Changing a nanobody against Diphthamide biosynthesis protein 3

The target is Diphthamide biosynthesis protein 3 from Basidiomycota: MPRPNYYDEVELEDMSYDEERDLFHYPCPCGDRFEITRIQLKDAEDVARCPSCSLIIRVVFDPLDFEEDDDVAPASQIATSATPVAQAA

The starting nanobody, numbered sequentially along its chain, is: QVQLVESGGGLVQAGGSLRLSCAASGRTSSIVLMGWFRQAPGKEREFVAVVLIDKGMIDYAHSVKGRFTISRDNAKNTVYLQMNSLKPEDTAVYYCAVSWPDEYGGYPMYWGQGTQVTVSS

Here is the predicted structure of the unmutated complex.
Amino acid sequence: MPRPNYYDEVELEDMSYDEERDLFHYPCPCGDRFEITRIQLKDAEDVARCPSCSLIIRVVFDPLDFEEDDDVAPASQIATSATPVAQAA
Amino acid sequence: QVQLVESGGGLVQAGGSLRLSCAASGRTSSIVLMGWFRQAPGKEREFVAVVLIDKGMIDYAHSVKGRFTISRDNAKNTVYLQMNSLKPEDTAVYYCAVSWPDEYGGYPMYWGQGTQVTVSS
Repeated sequence: MPRPNYYDEVELEDMSYDEERDLFHYPCPCGDRFEITRIQLKDAEDVARCPSCSLIIRVVFDPLDFEEDDDVAPASQIATSATPVAQAA
Repeated sequence: QVQLVESGGGLVQAGGSLRLSCAASGRTSSIVLMGWFRQAPGKEREFVAVVLIDKGMIDYAHSVKGRFTISRDNAKNTVYLQMNSLKPEDTAVYYCAVSWPDEYGGYPMYWGQGTQVTVSS
């Protein structure tokens, strides 16, 4: 299927973190948000999906932030979203 | 601000076709998404098909793939939804929608008034 092109590539540092749901999110043009969980990142998944539409983004992150030793201390890298960096292409 | 004018709905027999149109006017230069959502009685509004203008991408709900085709007239800020092989399950109010980035990082959605599509068996 030719559709599953990434809408964008986004640094994890530019995503927002939701402590209650233990996931990172980023605004989707459909009015909802792309989501990826900490567990997905720990499993080396790098695709955030929008629950309302089929769009996806690639999440750029350092896998070392999710090694077994550091799975309890991630917050310093996800403080606030900055200007979107994915438009560098 | 933007205004959306929808047309093309109606009554059609199962297996038939309809073509919906949505023309956007006003402040259209910032629009990044145009497309169609639908709402059947007693159900939540659901995604049908969108064009992502800034990326040149198209996306469809799984339930309509292969039967519906979205297209855009670049010169007229108009999107079309060609609906083929219609089923009674496609009966709904179809809403044109647009979105653009706001200054807060979100994507507010604007909706047309909706057009009824009724597919009889």

All structures and binding outcomes here are model predictions, not experimental measurements.

The first variant makes the change D59S in CDR2, where the aspartate lies against target S54 and L55 and hydrogen-bonds to their backbone. The predicted effect is negative, and the model cannot place the binder reliably. Serine may be too small to reach these residues.

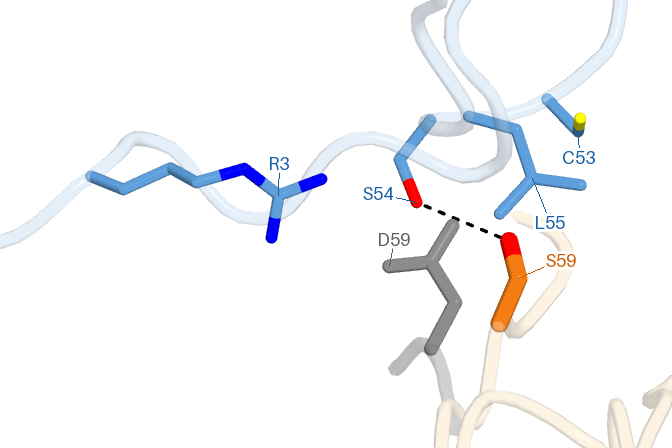
D59S near target S54 and L55, with the old side chain gray, the new one orange and target residues blue. The close-ups each come from a single predicted structure, whose polar contacts are dashed; the text follows the consensus of the predictions, so the two can differ.

Next come L33A, D54E, I58L and D59Y. L33, in CDR1, rests on target P29 and C30. In CDR2, D54 hydrogen-bonds to target Y7, D59 holds target S54 and L55, and I58 has no consistent partner. By the model, this variant is much less likely to bind. With no dependable pose and several contacts altered together, the cause is unresolved.

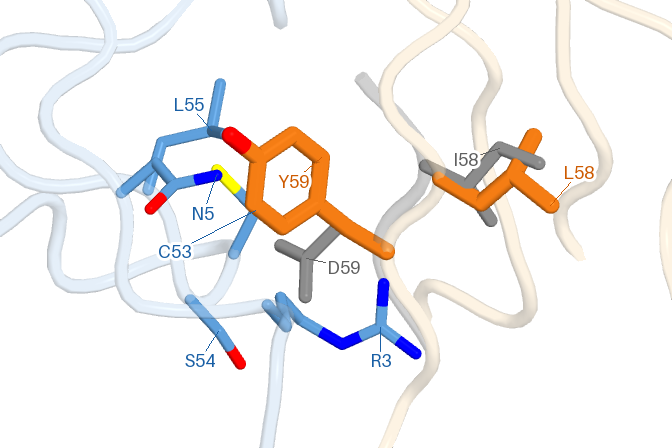
D59Y and I58L near target N5, S54 and L55, overlaid on the reference pose.

L52P and Y107W alter a CDR2 leucine touching target Y7, P29 and L55, and a CDR3 tyrosine covering target P27, C28 and P29. The pair is predicted to be strongly deleterious, and the pose becomes uncertain. Proline could distort the backbone, or tryptophan could crowd the site.

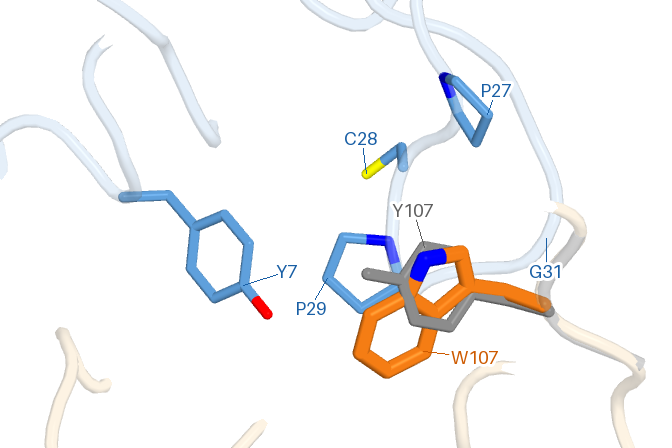
Y107W near target Y7 and P27 to P29, overlaid on the reference pose.

M57L replaces a CDR2 methionine that runs along target N5, Y6 and Y7. It is predicted to impair binding. No reliable pose emerges; perhaps shorter, branched leucine cannot follow this loop as flexible methionine does.

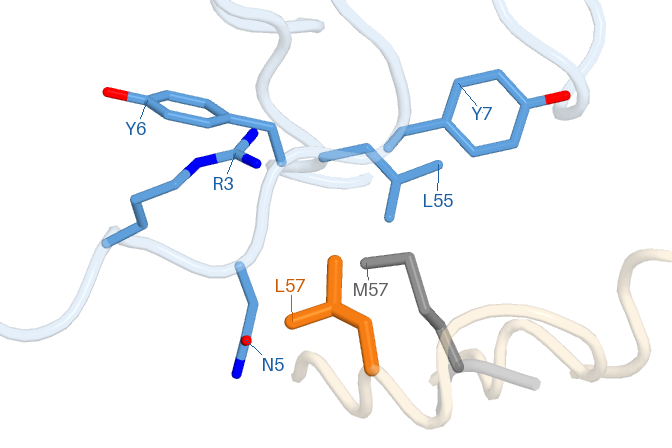
M57L near target N5, Y6 and Y7.

M34W in CDR1 and P108T in CDR3 change residues with no persistent target contact. The predicted effect is positive, and this variant becomes the reference. Neither new residue engages the target, though binder D54 now leans on target Y7 and binder K55 loses its hydrogen bond to that residue's backbone. The benefit may come indirectly from loop shape, but the contacts do not explain it.

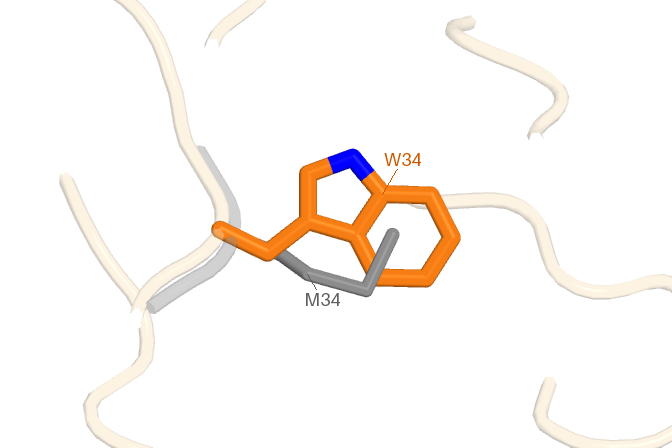
M34W, with no target residue close enough to draw.

L33F changes the leucine resting on target P29 and C30. The model finds binding more likely, so F33 joins the reference. It touches the same residues, while binder L52 loses contact with P29. A broad aromatic face probably covers the proline and cysteine better.

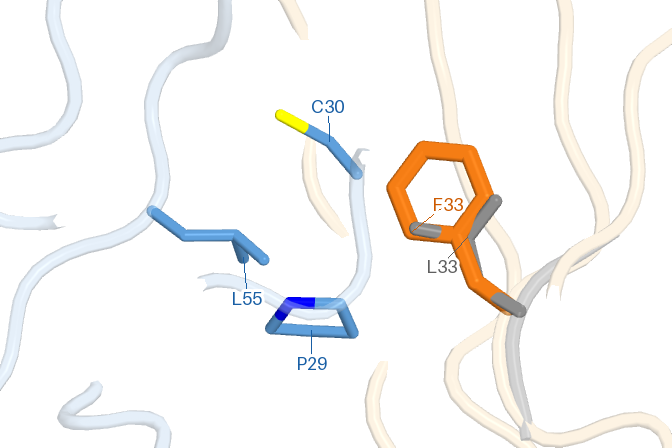
L33F near target P29, C30 and L55.

The following variant combines F33I, D54Y, D59V and S99K. F33 lies on target P29 and C30, D54 contacts Y7, D59 contacts S54 and L55, and S99, in CDR3, hydrogen-bonds to the P29 backbone. The predicted effect is strongly negative, with no trustworthy pose. Losing the ring at 33 or forcing lysine into serine's space could be responsible, but neither is isolated.

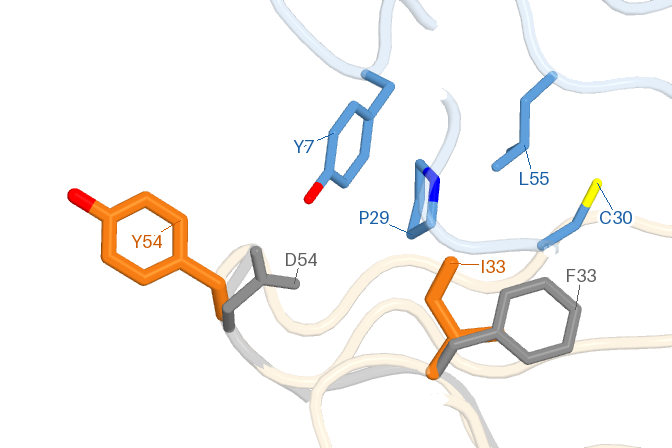
D54Y and F33I near target Y7, P29 and C30, overlaid on the reference pose.

G105K and Y107R both fall in CDR3. G105 grazes target P27, while Y107 covers P27 to P29 and, in this reference, hydrogen-bonds to target Y7. Binding is predicted to be severely impaired, and the model settles on no clear arrangement. Long, charged side chains probably suit this proline-rich surface poorly.

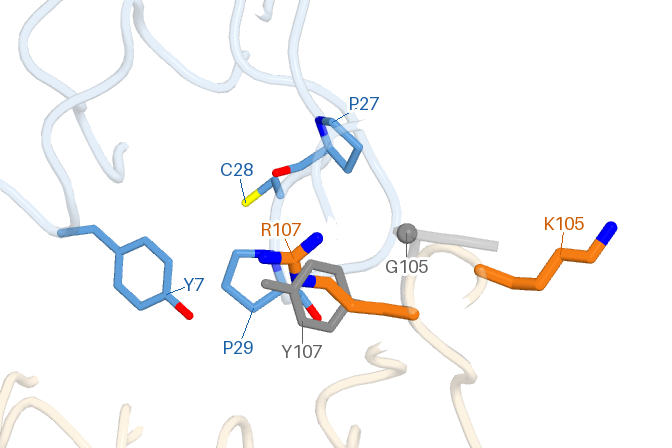
Y107R and G105K near target Y7, P27, C28 and P29.

Y107V changes that same tyrosine alone. The variant is far less likely to bind, by the model. Valine touches only target P29, giving up P27, C28 and the hydrogen bond to Y7. Hydrophobicity alone seems insufficient without tyrosine's reach, ring and hydroxyl.

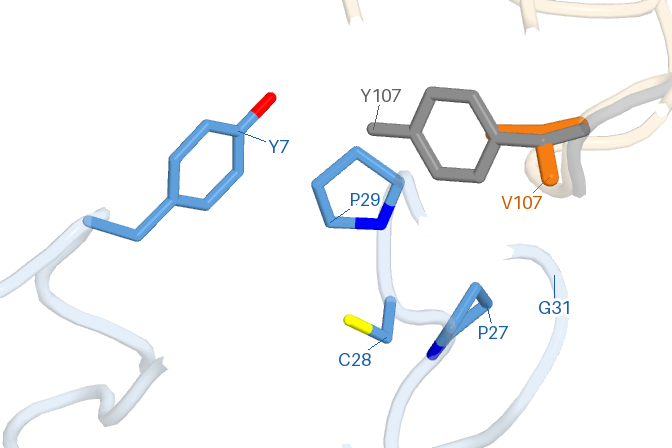
Y107V near target Y7, P27, C28 and P29.

D59V now comes with D102N, G106T and M109V in CDR3. D59 hydrogen-bonds to target S54 and touches L55, D102 has no regular partner, G106 skims target P27, and M109 lies on target C30 and G31. The set is predicted to be beneficial and becomes the reference. V59 sits against S54 and L55, T106 meets P27, and binder F33 gains L55. N102 makes no lasting contact, and V109 only brushes P29 to G31. Better nonpolar contact around L55 may help, though no single change can take the credit.

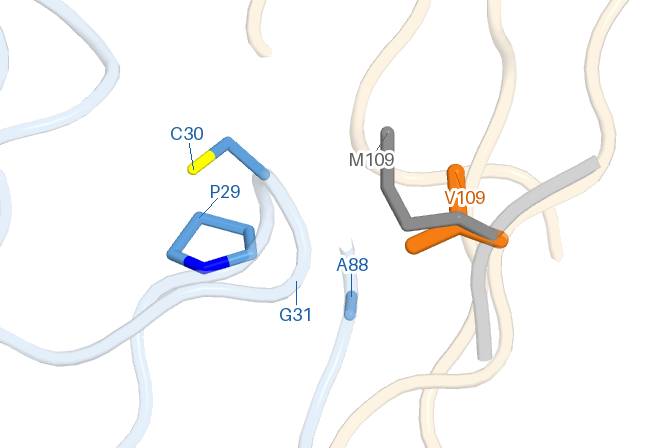
M109V near target P29, C30 and G31, with the previous binder overlaid on the new pose.

T106G reverts the threonine lying against target P27. It is predicted to be neutral, and the reference keeps T106. Glycine hardly reaches P27, so that contact apparently adds little.

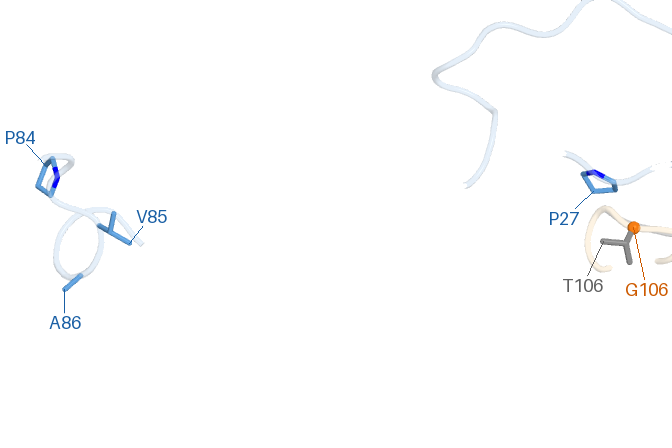
T106G near target P27 and P84 to A86.

Another variant carries F33L, L52I, Y104H and T106G. F33 touches target P29, C30 and L55, L52 touches Y7 and L55, T106 meets P27, and Y104 in CDR3 has no stable contact. The predicted effect is strongly negative. L33 misses target L55 and framework F47 loses target S54, although I52 keeps its partners and K55 regains its backbone hydrogen bond to target Y7. H104 stays unengaged and G106 grazes P27. F33L is a plausible culprit because it undoes an earlier gain, but L52I and Y104H may contribute.

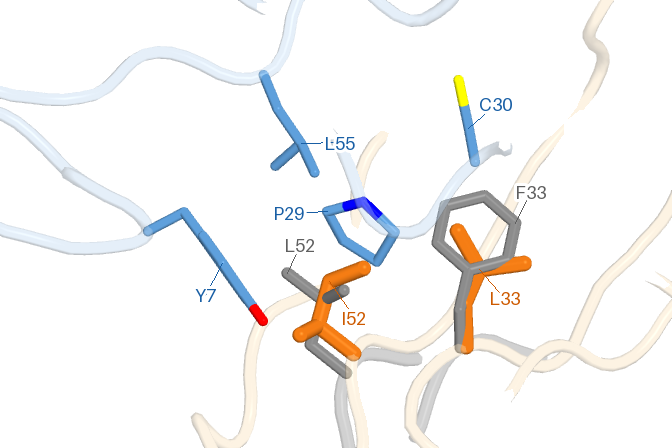
F33L and L52I near target Y7, P29, C30 and L55.

F33L, V59D, T106G and V109M restore starting residues. F33 and V59 share target L55, with F33 also on P29 and C30 and V59 on S54; T106 meets P27 and V109 brushes P29 to G31. Together they are predicted to impair binding greatly. D59 recovers its backbone hydrogen bonds and M109 its hold on C30 and G31, but L33 misses L55, G106 draws back from P27, binder F47 loses S54, and binder Y107 loses its bond to Y7. The recovered contacts apparently cannot make up for these losses.

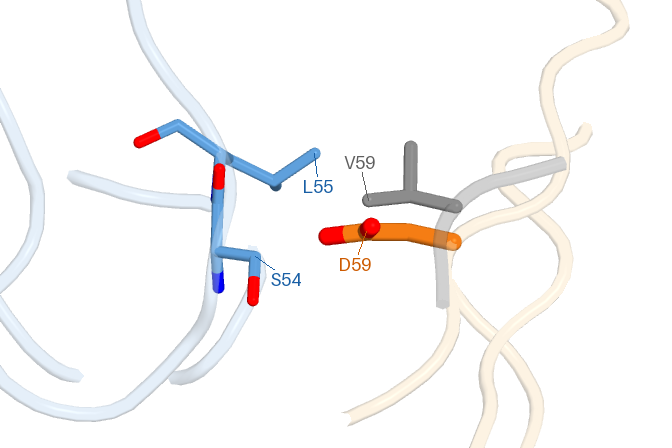
V59D near target S54 and L55.

F33I, L52F, V59T and Y104T change the binder residues surrounding target L55, along with the unengaged Y104. The model makes this variant much less likely to bind and offers no reliable pose. Rearranging the bulk around L55 and adding a hydroxyl may spoil the fit.

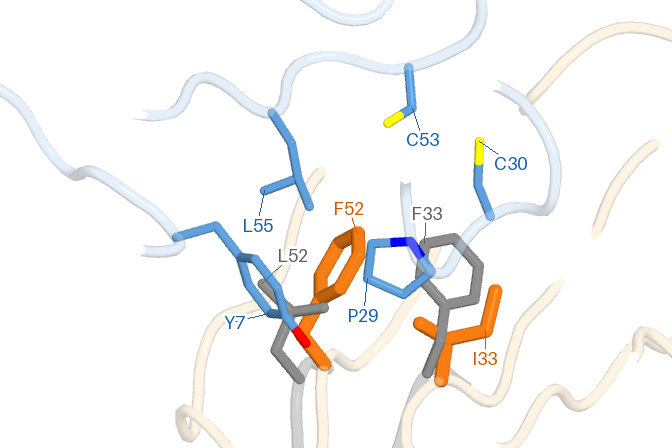
L52F and F33I near target Y7, P29, C30 and L55.

In I58R, Y104H, G105D and Y107G, the first two positions lack consistent contacts, G105 skims target P27, and Y107 spans target Y7 and P27 to P29. The combination is predicted to be highly deleterious, leaving the pose undefined. Removing the tyrosine could suffice, given the result with valine.

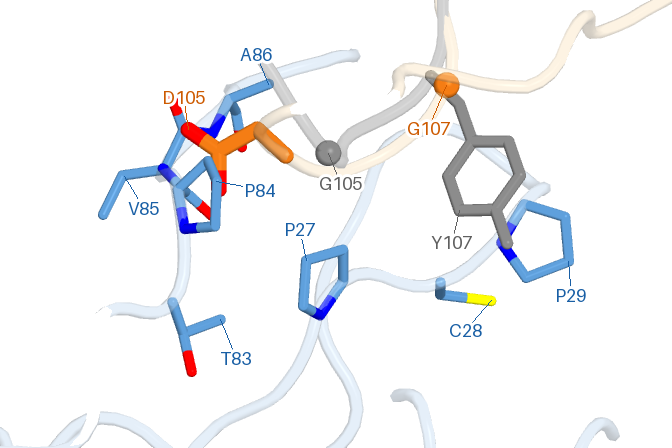
Y107G and G105D near target P27, C28 and P29, overlaid on the reference pose.

L52F and G105N replace the leucine touching target Y7 and L55 and the glycine beside target P27. The predicted effect is strongly negative, again without a credible pose. Phenylalanine may be too bulky here, or CDR3 may need glycine's backbone freedom.

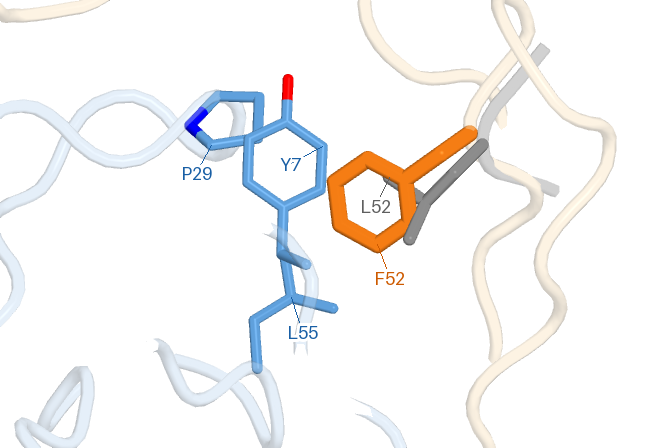
L52F near target Y7, P29 and L55, overlaid on the reference pose.

F33Y adds a hydroxyl to the ring on target P29, C30 and L55. It is predicted to impair binding. Y33 keeps those partners, but binder V59 loses target S54. The hydroxyl may sit poorly in this nonpolar patch and nudge its neighbors.

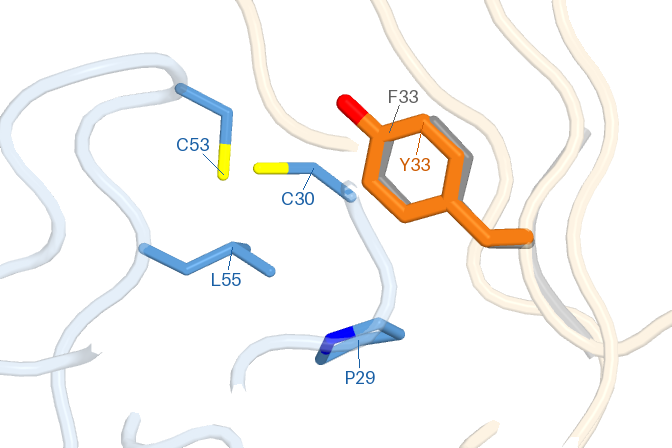
F33Y near target P29, C30, C53 and L55.

The best design overall carries L33F, M34W, D59V, D102N, G106T, P108T and M109V. It is predicted to be far more likely to bind than the start, and its interface is modelled with confidence: QVQLVESGGGLVQAGGSLRLSCAASGRTSSIVFWGWFRQAPGKEREFVAVVLIDKGMIVYAHSVKGRFTISRDNAKNTVYLQMNSLKPEDTAVYYCAVSWPNEYGTYTVYWGQGTQVTVSS

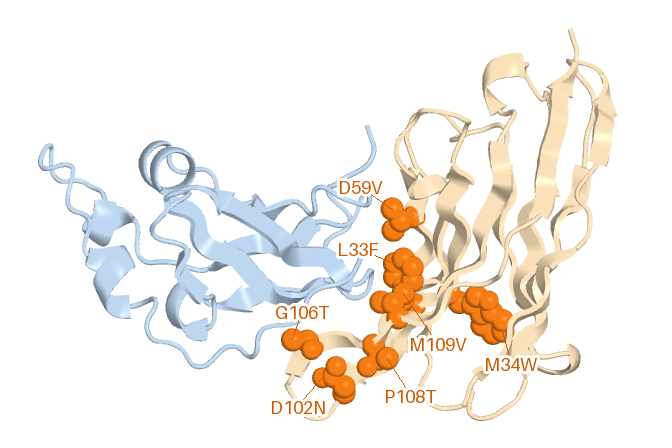
The final complex, with the target pale blue, the binder pale orange and side chains that differ from the start as orange spheres.

For this target, the predictions favor close, mostly nonpolar cover of Y7, P27 to C30, and L55. The clearest preferences on the binder are phenylalanine at 33, over leucine or tyrosine; tyrosine at 107, lying across the prolines and hydrogen-bonding to target Y7; and methionine over leucine at 57, along target N5 to Y7. Leucine at 52 and valine at 59 complete the cover of target L55, though their support comes from combined changes. Position 106 accepts threonine or glycine.

Around this core, binder F47 rests on target C53 and S54, binder S99 hydrogen-bonds to the target P29 backbone, and binder K55 touches target Y7 and forms a salt bridge with D8, although none is tested alone. The predictions argue against shrinking Y107, adding a hydroxyl to F33 or putting serine at 59. Less directly, they also disfavor replacing L52 or G105, and bringing charged side chains to the target's prolines.